Side-chain edits in a nanobody directed at a YfiR family protein

The starting design was a 119-residue nanobody (VHH), modelled with all three CDR loops against a largely helical face of a YfiR family protein from Catalimonadaceae. Every structure and binding effect described here was a computational prediction, not a measurement.

Target sequence: MKKITTVLFFIVFLSGYAQAQEYKYHPIFIYNFSRYIEWPDSQNNTDFVVSVIGKAEAYREMVDISEKKKTIKNRNFVVRQCSDISEANKSDIVFITRGTRIKPEEIQQLRATGTLVITELDNIVQKGSHINFIATQDSKLGFELNSQAASDTGFKVAGALATLATKTY

Starting design: QLQLVETGGGLVKPGGSLRLSCVVSGFNIIVFVMAWVRQAPGKELEWVSSINDFEFKKYYEDSVKGRFTISTDNAKNTLYLQMSSLKPEDTAVYYCARRFDEDLMFDYWGQGTQVTVSS

Structure prediction before any mutation:
């Protein structure tokens, strides 16, 4: 029954494995955000696009969940790797990982086009995004919700999701 | 390092109550389906109850409905099973387990806590 307790490959590779796990849980959160948030415009495209800017591991882990879930809101779950915001046009979600150089006006431009902006950045950039990932106590992954940004841009966030946020603005 | 640690088992008389706890470290319980699974002496594993916090849905095996309540404390990253009106047939080792969704197998388990219901 304990099919995973035999991590055969080794404790020896844990340092590399620890790096690969850096973004193991972010895609699970993002998938669930997509289920509990209503976008301001009706979408008639067949693809639900999640664009990832920054860390390649975040992109790879996002692809992995897209292969397991296949669809979001009856649209094909498509993941793109982008080098900057200019490549993230026509995204339903943009995930901007830490260490990415981003100006507040670029976030505002994304927000204005019906894109849900999710960040892993410091406080200045966070004030512009809809959702920001944080480390909670015990180094667990959590998130902050910017309810004002969501309201200002026409996103409807289910109350159930809001209750799970570590902090709401 | 992932850990699921169950506590709260013990010896109780029929009709009694116990509350099991599962303290989780290494992941946030809200992103998984969390479950209680039990194994009575000489029997196969039996799913007891599940909770998915993103959907706020709780599920119970028929024999425990109305007697057991699954819950979480997300601030403490802890899963609970409140058991009442306990019967001798509830005697088992109770495990806390997780899975990504309903179509996948449980991939991490606790060590279990013994519940014994007898006179």
């Amino acid at each position: 029954m304990k099919k995973i307790t035999t991590v055969l490959f080794f404790i020896v590779f844990l340092s590399g494995y620890a790096q690969a796990q850096e973004y193991k849980y972010h895609p699970i959160f993002i998938y669930n955000f997509s289920r509990y948030i209503e976008w301001p415009d009706s979408q008639n495209n067949t693809d639900f696009v999640v664009s990832v800017i920054g860390k390649a591991e975040a992109y790879r882990e996002m692809v992995d969940i897209s292969e397991k879930k296949k669809t979001i809101k009856n649209r094909n779950f498509v993941v793109r790797q982008c080098s900057d915001i200019s490549e993230a046009n026509k995204s339903d979600i943009v995930f901007i990982t830490r260490g990415t150089r981003i100006k507040p006006e670029e976030i505002q431009q994304l927000r204005a086009t019906g894109t849900l902006v999710i960040t892993e950045l410091d406080n200045i950039v966070q004030k512009g995004s809809h959702i920001n990932f944080i480390a909670t106590q015990d180094s667990k992954l959590g998130f902050e919700l910017n309810s004002q940004a969501a309201s200002d841009t026409g996103f409807k966030v289910a109350g159930a999701l809001a209750t799970l946020a570590t902090k709401t603005y | 390092q992932l850990q699921l640690v169950e506590t709260g088992g013990g010896l109780v008389k029929p009709g009694g109550s116990l509350r099991l706890s599962c303290v989780v470290s290494g992941f946030n319980i809200i992103v998984f389906v969390m479950a209680w699974v039990r194994q009575a002496p000489g029997k196969e594993l039996e799913w007891v109850s599940s909770i998915n916090d993103f959907e706020f849905k709780k599920y119970y095996e028929d024999s425990v409905k109305g007697r057991f309540t699954i819950s979480t404390d997300n601030a403490k990253n802890t899963l609970y099973l409140q058991m009442s009106s306990l019967k001798p047939e509830d005697t088992a080792v109770y495990y806390c387990a997780r899975r990504f969704d309903e179509d996948l197998m449980f991939d991490y388990w606790g060590q279990g806590t013994q519940v014994t219901v007898s006179s």

Numbering is sequential along each chain and follows no antibody scheme. CDR1 lay across target Tyr25, Ile28 and Phe29, while CDR2 met target Asn32, Arg35 and Tyr36 and the helix bearing Ala160, Leu161 and Leu164. CDR3 reached target Ile28, Ile65 and Lys69, and framework Asn77 rested against target Lys140. Each round applied one edit to the incumbent, the best design so far, and compared the two.

1. Gly26Tyr replaced a CDR1 glycine that only grazed target Tyr25. The predicted effect on binding was detrimental, and the starting design remained the incumbent. The variant could not be placed reliably on the target. The loop may have needed the backbone freedom of glycine, or lacked room for a ring.

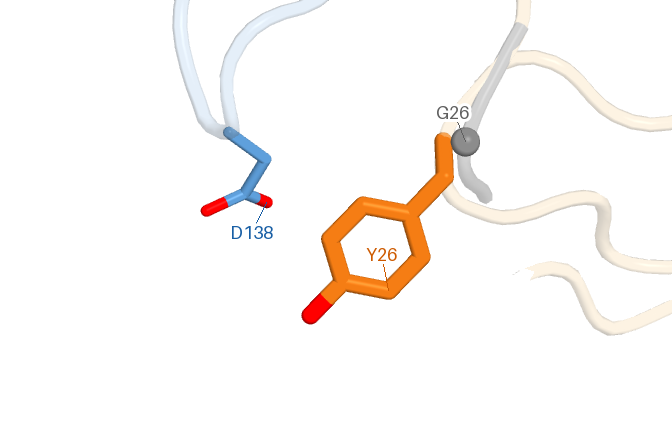
Gly26Tyr near target Asp138, with the old residue in gray, the new side chain in orange and the target in blue. The close-ups each come from a single predicted structure, whose polar contacts are dashed; the text goes by what most predictions agree on, which may be fewer bonds.

2. Phe32Glu put a carboxylate in place of a CDR1 ring that lay against target Tyr25 and Ile28. All told, the variant was predicted to bind more weakly and was dropped. Its bound position was uncertain, but a charged group was probably a poor partner for these aromatic and aliphatic side chains.

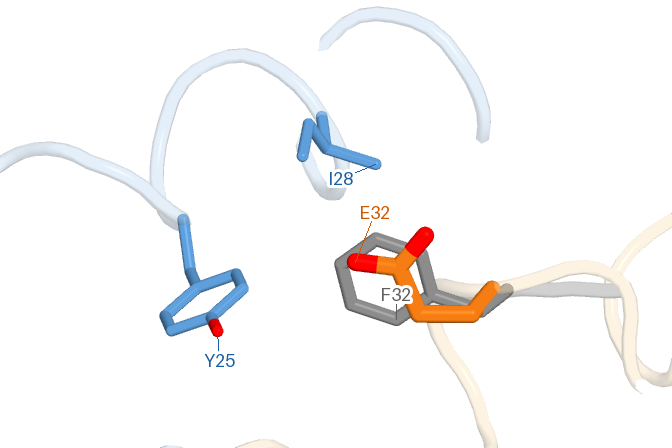
Phe32Glu with target Tyr25 and Ile28.

3. A change was made to CDR2: Glu55Met. The glutamate had formed a salt bridge with target Arg35, and its backbone a hydrogen bond with target Tyr36. The computed outcome for binding was a decline, so the glutamate stayed. No dependable complex emerged, although the inability of methionine to pair with the arginine's charge was a plausible cause.

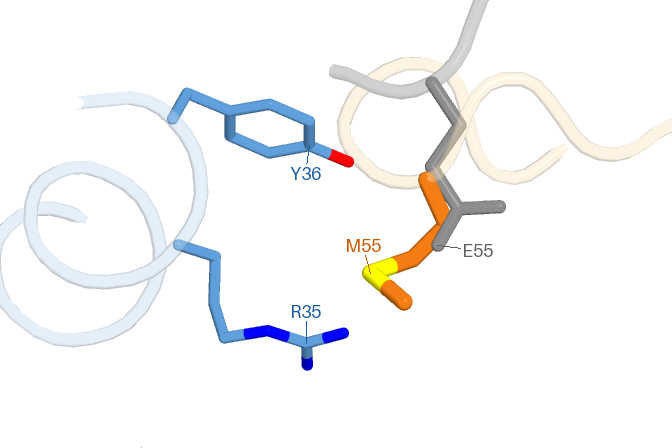
Glu55Met with target Arg35 and Tyr36.

4. Leu104Asp altered a CDR3 residue that had no persistent contact with the target. Of the two designs, the better predicted binder was the variant, which became the incumbent. The aspartate also lacked a lasting partner, though binder Asn28 gained contact with target Lys140. The local contacts did not explain the gain; longer-range attraction to the site's lysines was one possibility.

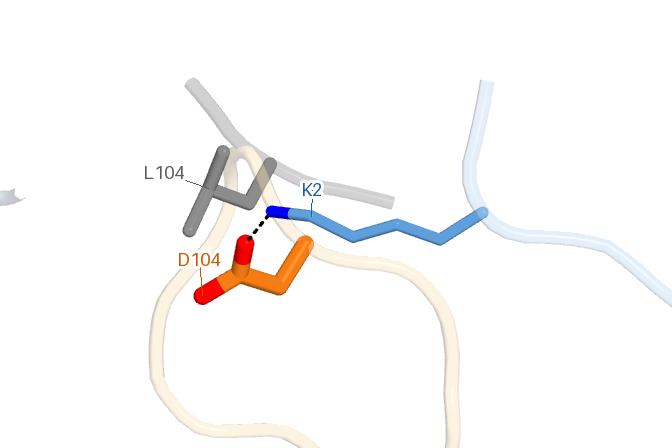
Leu104Asp with target Lys2.

5. Phe100Tyr added a hydroxyl to the CDR3 ring lodged among target Ile28, Ile65 and Lys69. The modelled effect on binding was strongly detrimental, and the edit was discarded. The variant had no well-defined placement. The largely nonpolar site may have been too confined for the longer, more polar side chain.

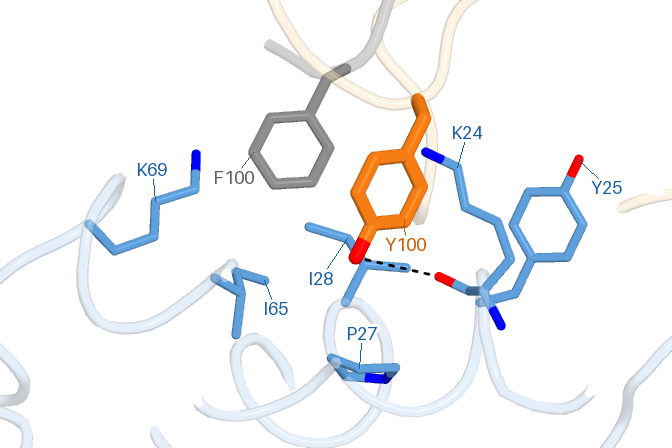
Phe100Tyr with target residues including Ile28, Ile65 and Lys69.

6. Ile30Val shortened a CDR1 side chain that spanned target Phe29 and Leu164. Overall, the variant was expected to bind more weakly, and the incumbent stood. The new contacts could not be assigned with confidence. The extra carbon of isoleucine perhaps helped to fill the space between the two target residues.

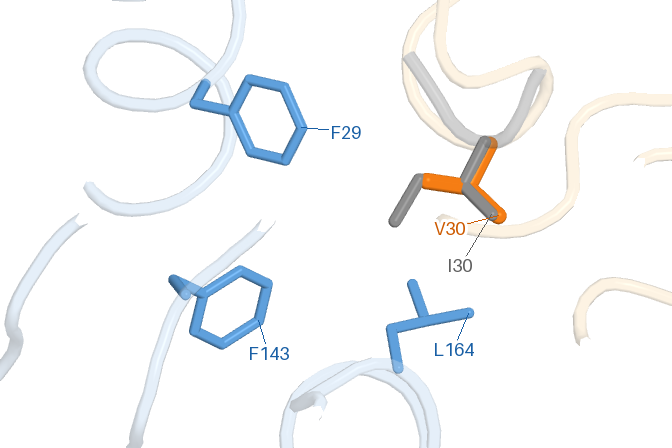
Ile30Val with target Phe29, Phe143 and Leu164.

7. The binder received Phe100Trp, which enlarged the ring touching target Ile28, Ile65 and Lys69. The predicted outcome was a steep decline in binding, and the edit was not kept. No trustworthy arrangement was obtained. Together with the tyrosine result, this suggested that the site tolerated added bulk poorly.

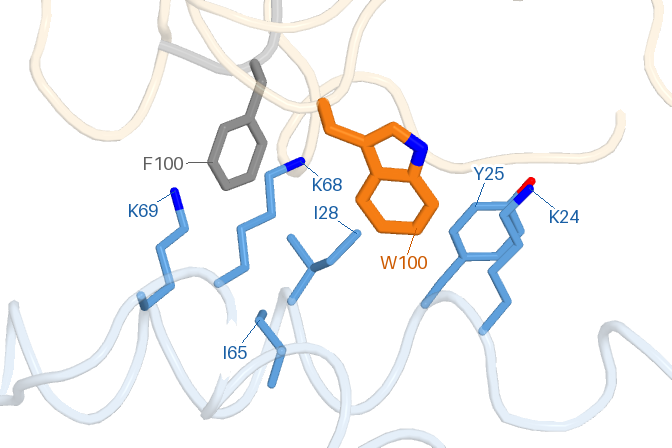
Phe100Trp with target residues including Ile28, Ile65, Lys68 and Lys69.

8. Phe32Tyr kept the CDR1 ring that met target Tyr25 and Ile28 but gave it a hydroxyl. Of the two designs, the incumbent was by far the better predicted binder and was retained. How the variant sat was unresolved. Since glutamate had also fared poorly here, the position appeared to need a side chain without a polar tip.

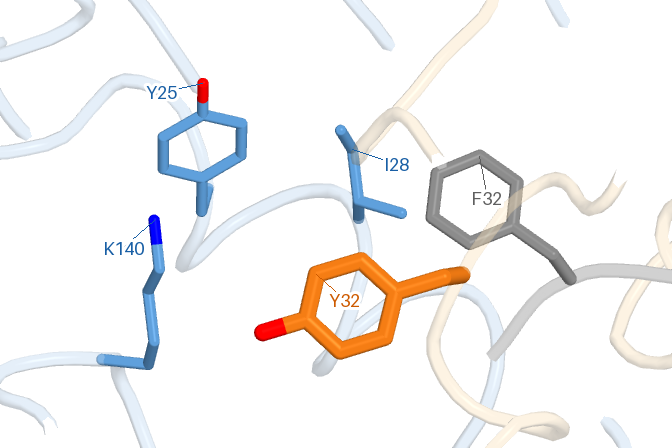
Phe32Tyr with target Tyr25, Ile28 and Lys140.

9. Val31Ala trimmed a CDR1 residue in contact with target Ile28 and Phe29. The computed effect on binding was favorable, and the edit joined Leu104Asp in the incumbent. Alanine still touched Phe29, and its backbone formed a hydrogen bond with target Asn32. In CDR2, Asp53 gained contact with target Leu164, and Phe56 with target Leu161 and Leu164. Binder Glu55 lost its salt bridge to target Arg35, suggesting that this pair was not essential, and binder Arg98 lost a hydrogen bond to target Tyr25. The smaller side chain probably let the loop settle closer to the helix.

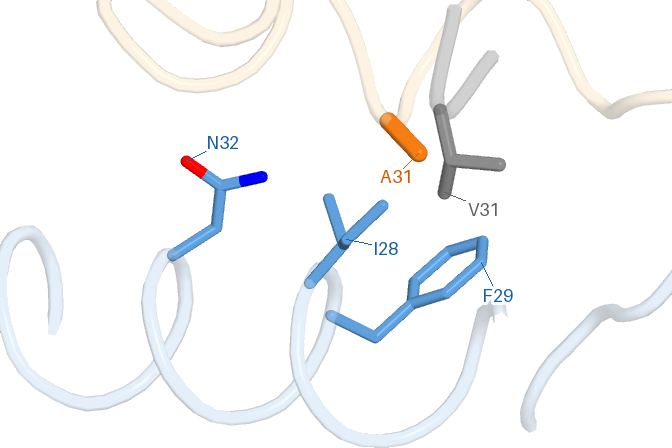
Val31Ala with target Ile28, Phe29 and Asn32.

10. Phe100Leu put a branched aliphatic side chain in place of the CDR3 ring, which by then touched target Ile28, Tyr31, Ile65 and Lys69. All told, the variant was predicted to bind much more strongly, and it became the incumbent. Leucine met the same residues, so new partners did not account for the gain. Given the tyrosine and tryptophan results, it likely fitted a space that was tight for rings.

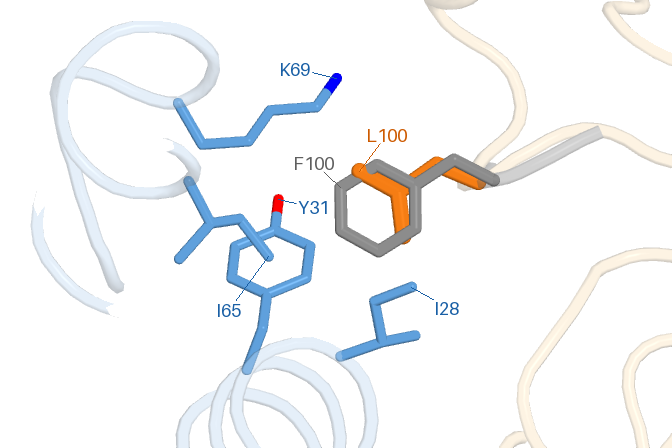
Phe100Leu with target Ile28, Tyr31, Ile65 and Lys69.

11. A change was made to CDR1: Asn28Phe. The asparagine had contacted target Phe29 and Lys140 and hydrogen-bonded to the backbone of target Leu141. The modelled outcome was a large decline in binding, and the asparagine stayed. The variant's placement was unreliable, but phenylalanine could not supply that hydrogen bond and may also have crowded the target strand.

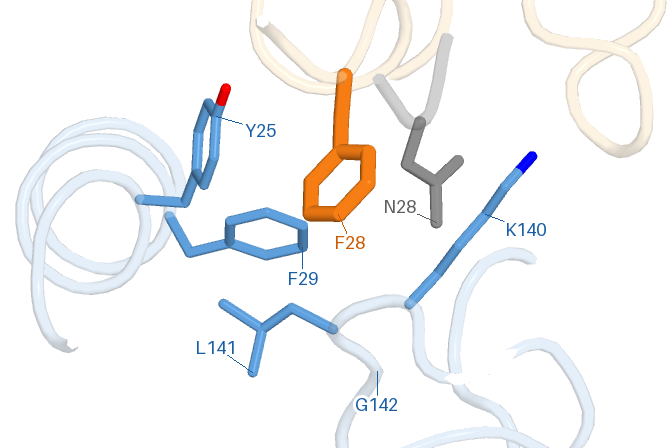
Asn28Phe with target residues including Phe29, Lys140 and Leu141.

12. Asp53Leu replaced a CDR2 aspartate that leaned on target Leu164. Between incumbent and variant, the better predicted binder was the variant, and the edit was carried forward. Leucine kept the same neighbor. The gain plausibly came from setting a nonpolar side chain against the target leucine, where a carboxylate would have been partly shielded from water.

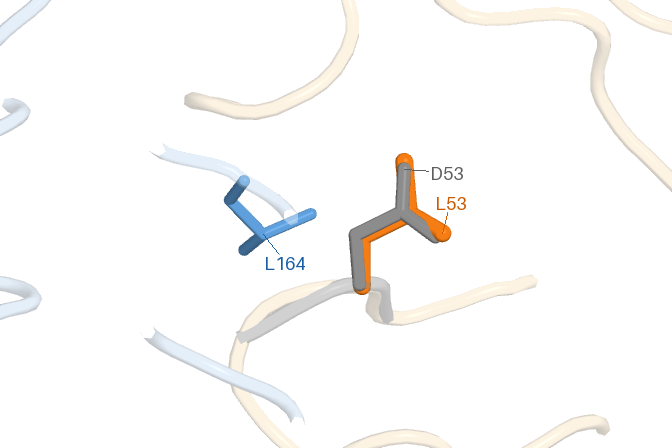
Asp53Leu with target Leu164.

13. Phe54Val shrank a CDR2 residue surrounded by target Phe29, Asn32, Phe33, Tyr36, Leu161 and Leu164. The predicted effect on binding was severely detrimental, and the incumbent was unchanged. No convincing bound geometry was found. Valine presumably left much of this aromatic and leucine-lined pocket empty.

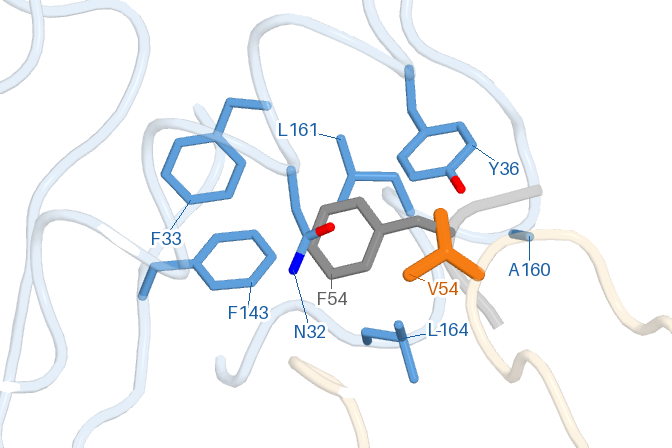
Phe54Val with target residues including Asn32, Phe33, Tyr36, Leu161 and Leu164.

14. Met105Asp introduced a charge at a CDR3 position with no regular target partner. On balance, the variant was computed to bind about as well as the incumbent, which was kept. The aspartate likewise made no sustained contact. Added negative charge in this loop therefore seemed insufficient in itself to help.

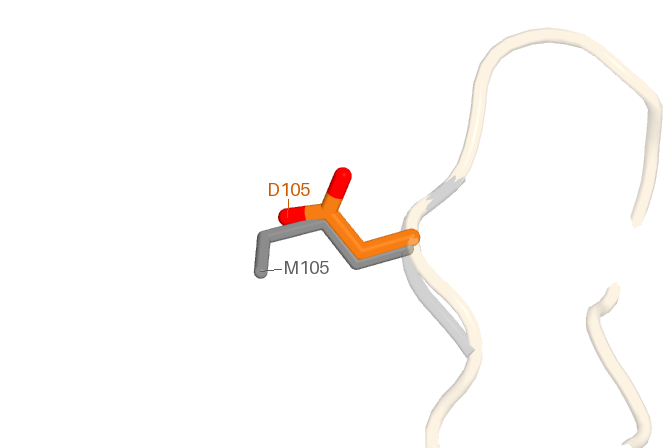
Met105Asp, with no target residue close enough to be drawn.

15. The binder received Asp101Trp, at a CDR3 aspartate that hydrogen-bonded to target Tyr31 and formed salt bridges with target Arg35 and Lys69. The predicted outcome was a sharp decline in binding, and the edit was rejected. Tryptophan lay against target Tyr31, Ile65 and Lys69 without those polar links. Hydrogen bonds from binder Ala31 to target Asn32 and from binder Asn52 to target Tyr36 also disappeared, as did the contact of binder Leu100 with target Tyr31. The added surface apparently could not offset the lost charge pairing and the wider disturbance.

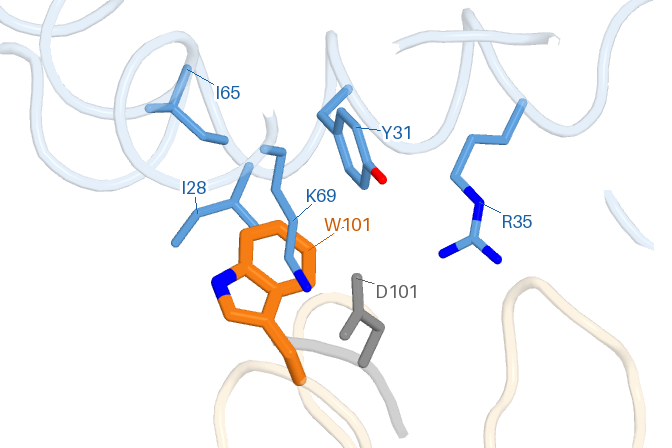
Asp101Trp with target Ile28, Tyr31, Arg35, Ile65 and Lys69.

16. Phe27Trp enlarged a CDR1 ring resting on target Tyr25. Of the two designs, neither was clearly the better predicted binder, so phenylalanine was retained. Tryptophan touched the same tyrosine and gained no other partner, suggesting that either ring sufficed.

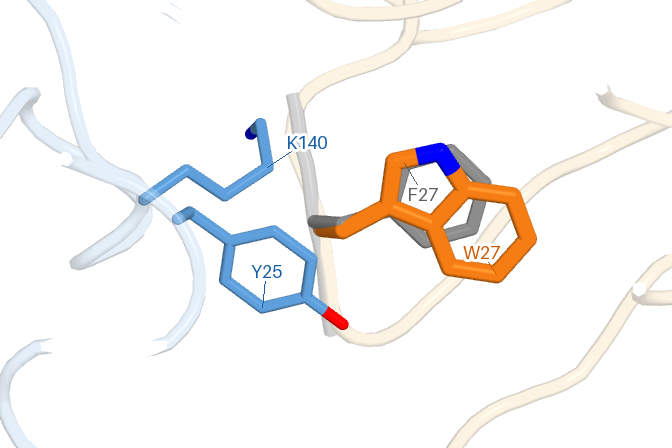
Phe27Trp with target Tyr25 and Lys140.

The best design overall carried Val31Ala+Asp53Leu+Phe100Leu+Leu104Asp. It was predicted to bind far better than the starting design, and its interface was modelled with confidence.

Final design: QLQLVETGGGLVKPGGSLRLSCVVSGFNIIAFVMAWVRQAPGKELEWVSSINLFEFKKYYEDSVKGRFTISTDNAKNTLYLQMSSLKPEDTAVYYCARRLDEDDMFDYWGQGTQVTVSS

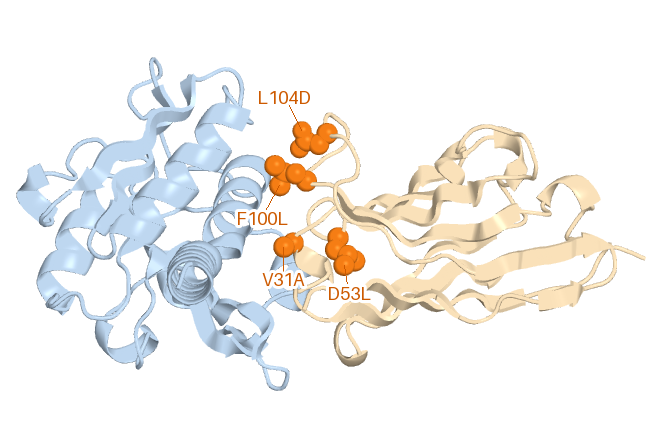
The whole final complex, with the target in pale blue, the binder in pale orange and the side chains that differ from the start as orange spheres.

The predictions favored a binder with closely fitted nonpolar side chains against the target's helices. Binder Phe54 filled the pocket between target Phe33, Tyr36, Leu161 and Leu164, and binder Ile30 and Leu53 also covered target Leu164. Binder Phe32 suited target Tyr25 and Ile28, while position 27 accepted either phenylalanine or tryptophan. Smaller residues were preferred at two binder positions: alanine at 31, beside target Phe29, and especially leucine at 100, between target Ile28 and Ile65.

Around this core, the predictions favored specific polar partners. Binder Asn28 bonded to the backbone of target Leu141, and binder Asp101 engaged target Tyr31, Arg35 and Lys69. Binder Asp104 also paired with target Lys69 in the final model, although it had not when introduced. Glutamate was preferred to methionine at binder position 55, though it ended against target Tyr36 with no salt bridge. The binder changes to avoid were polar groups at 32, aromatic rings at 100, shortening to valine at 30 or 54, and bulky aromatics in place of Gly26, Asn28 or Asp101.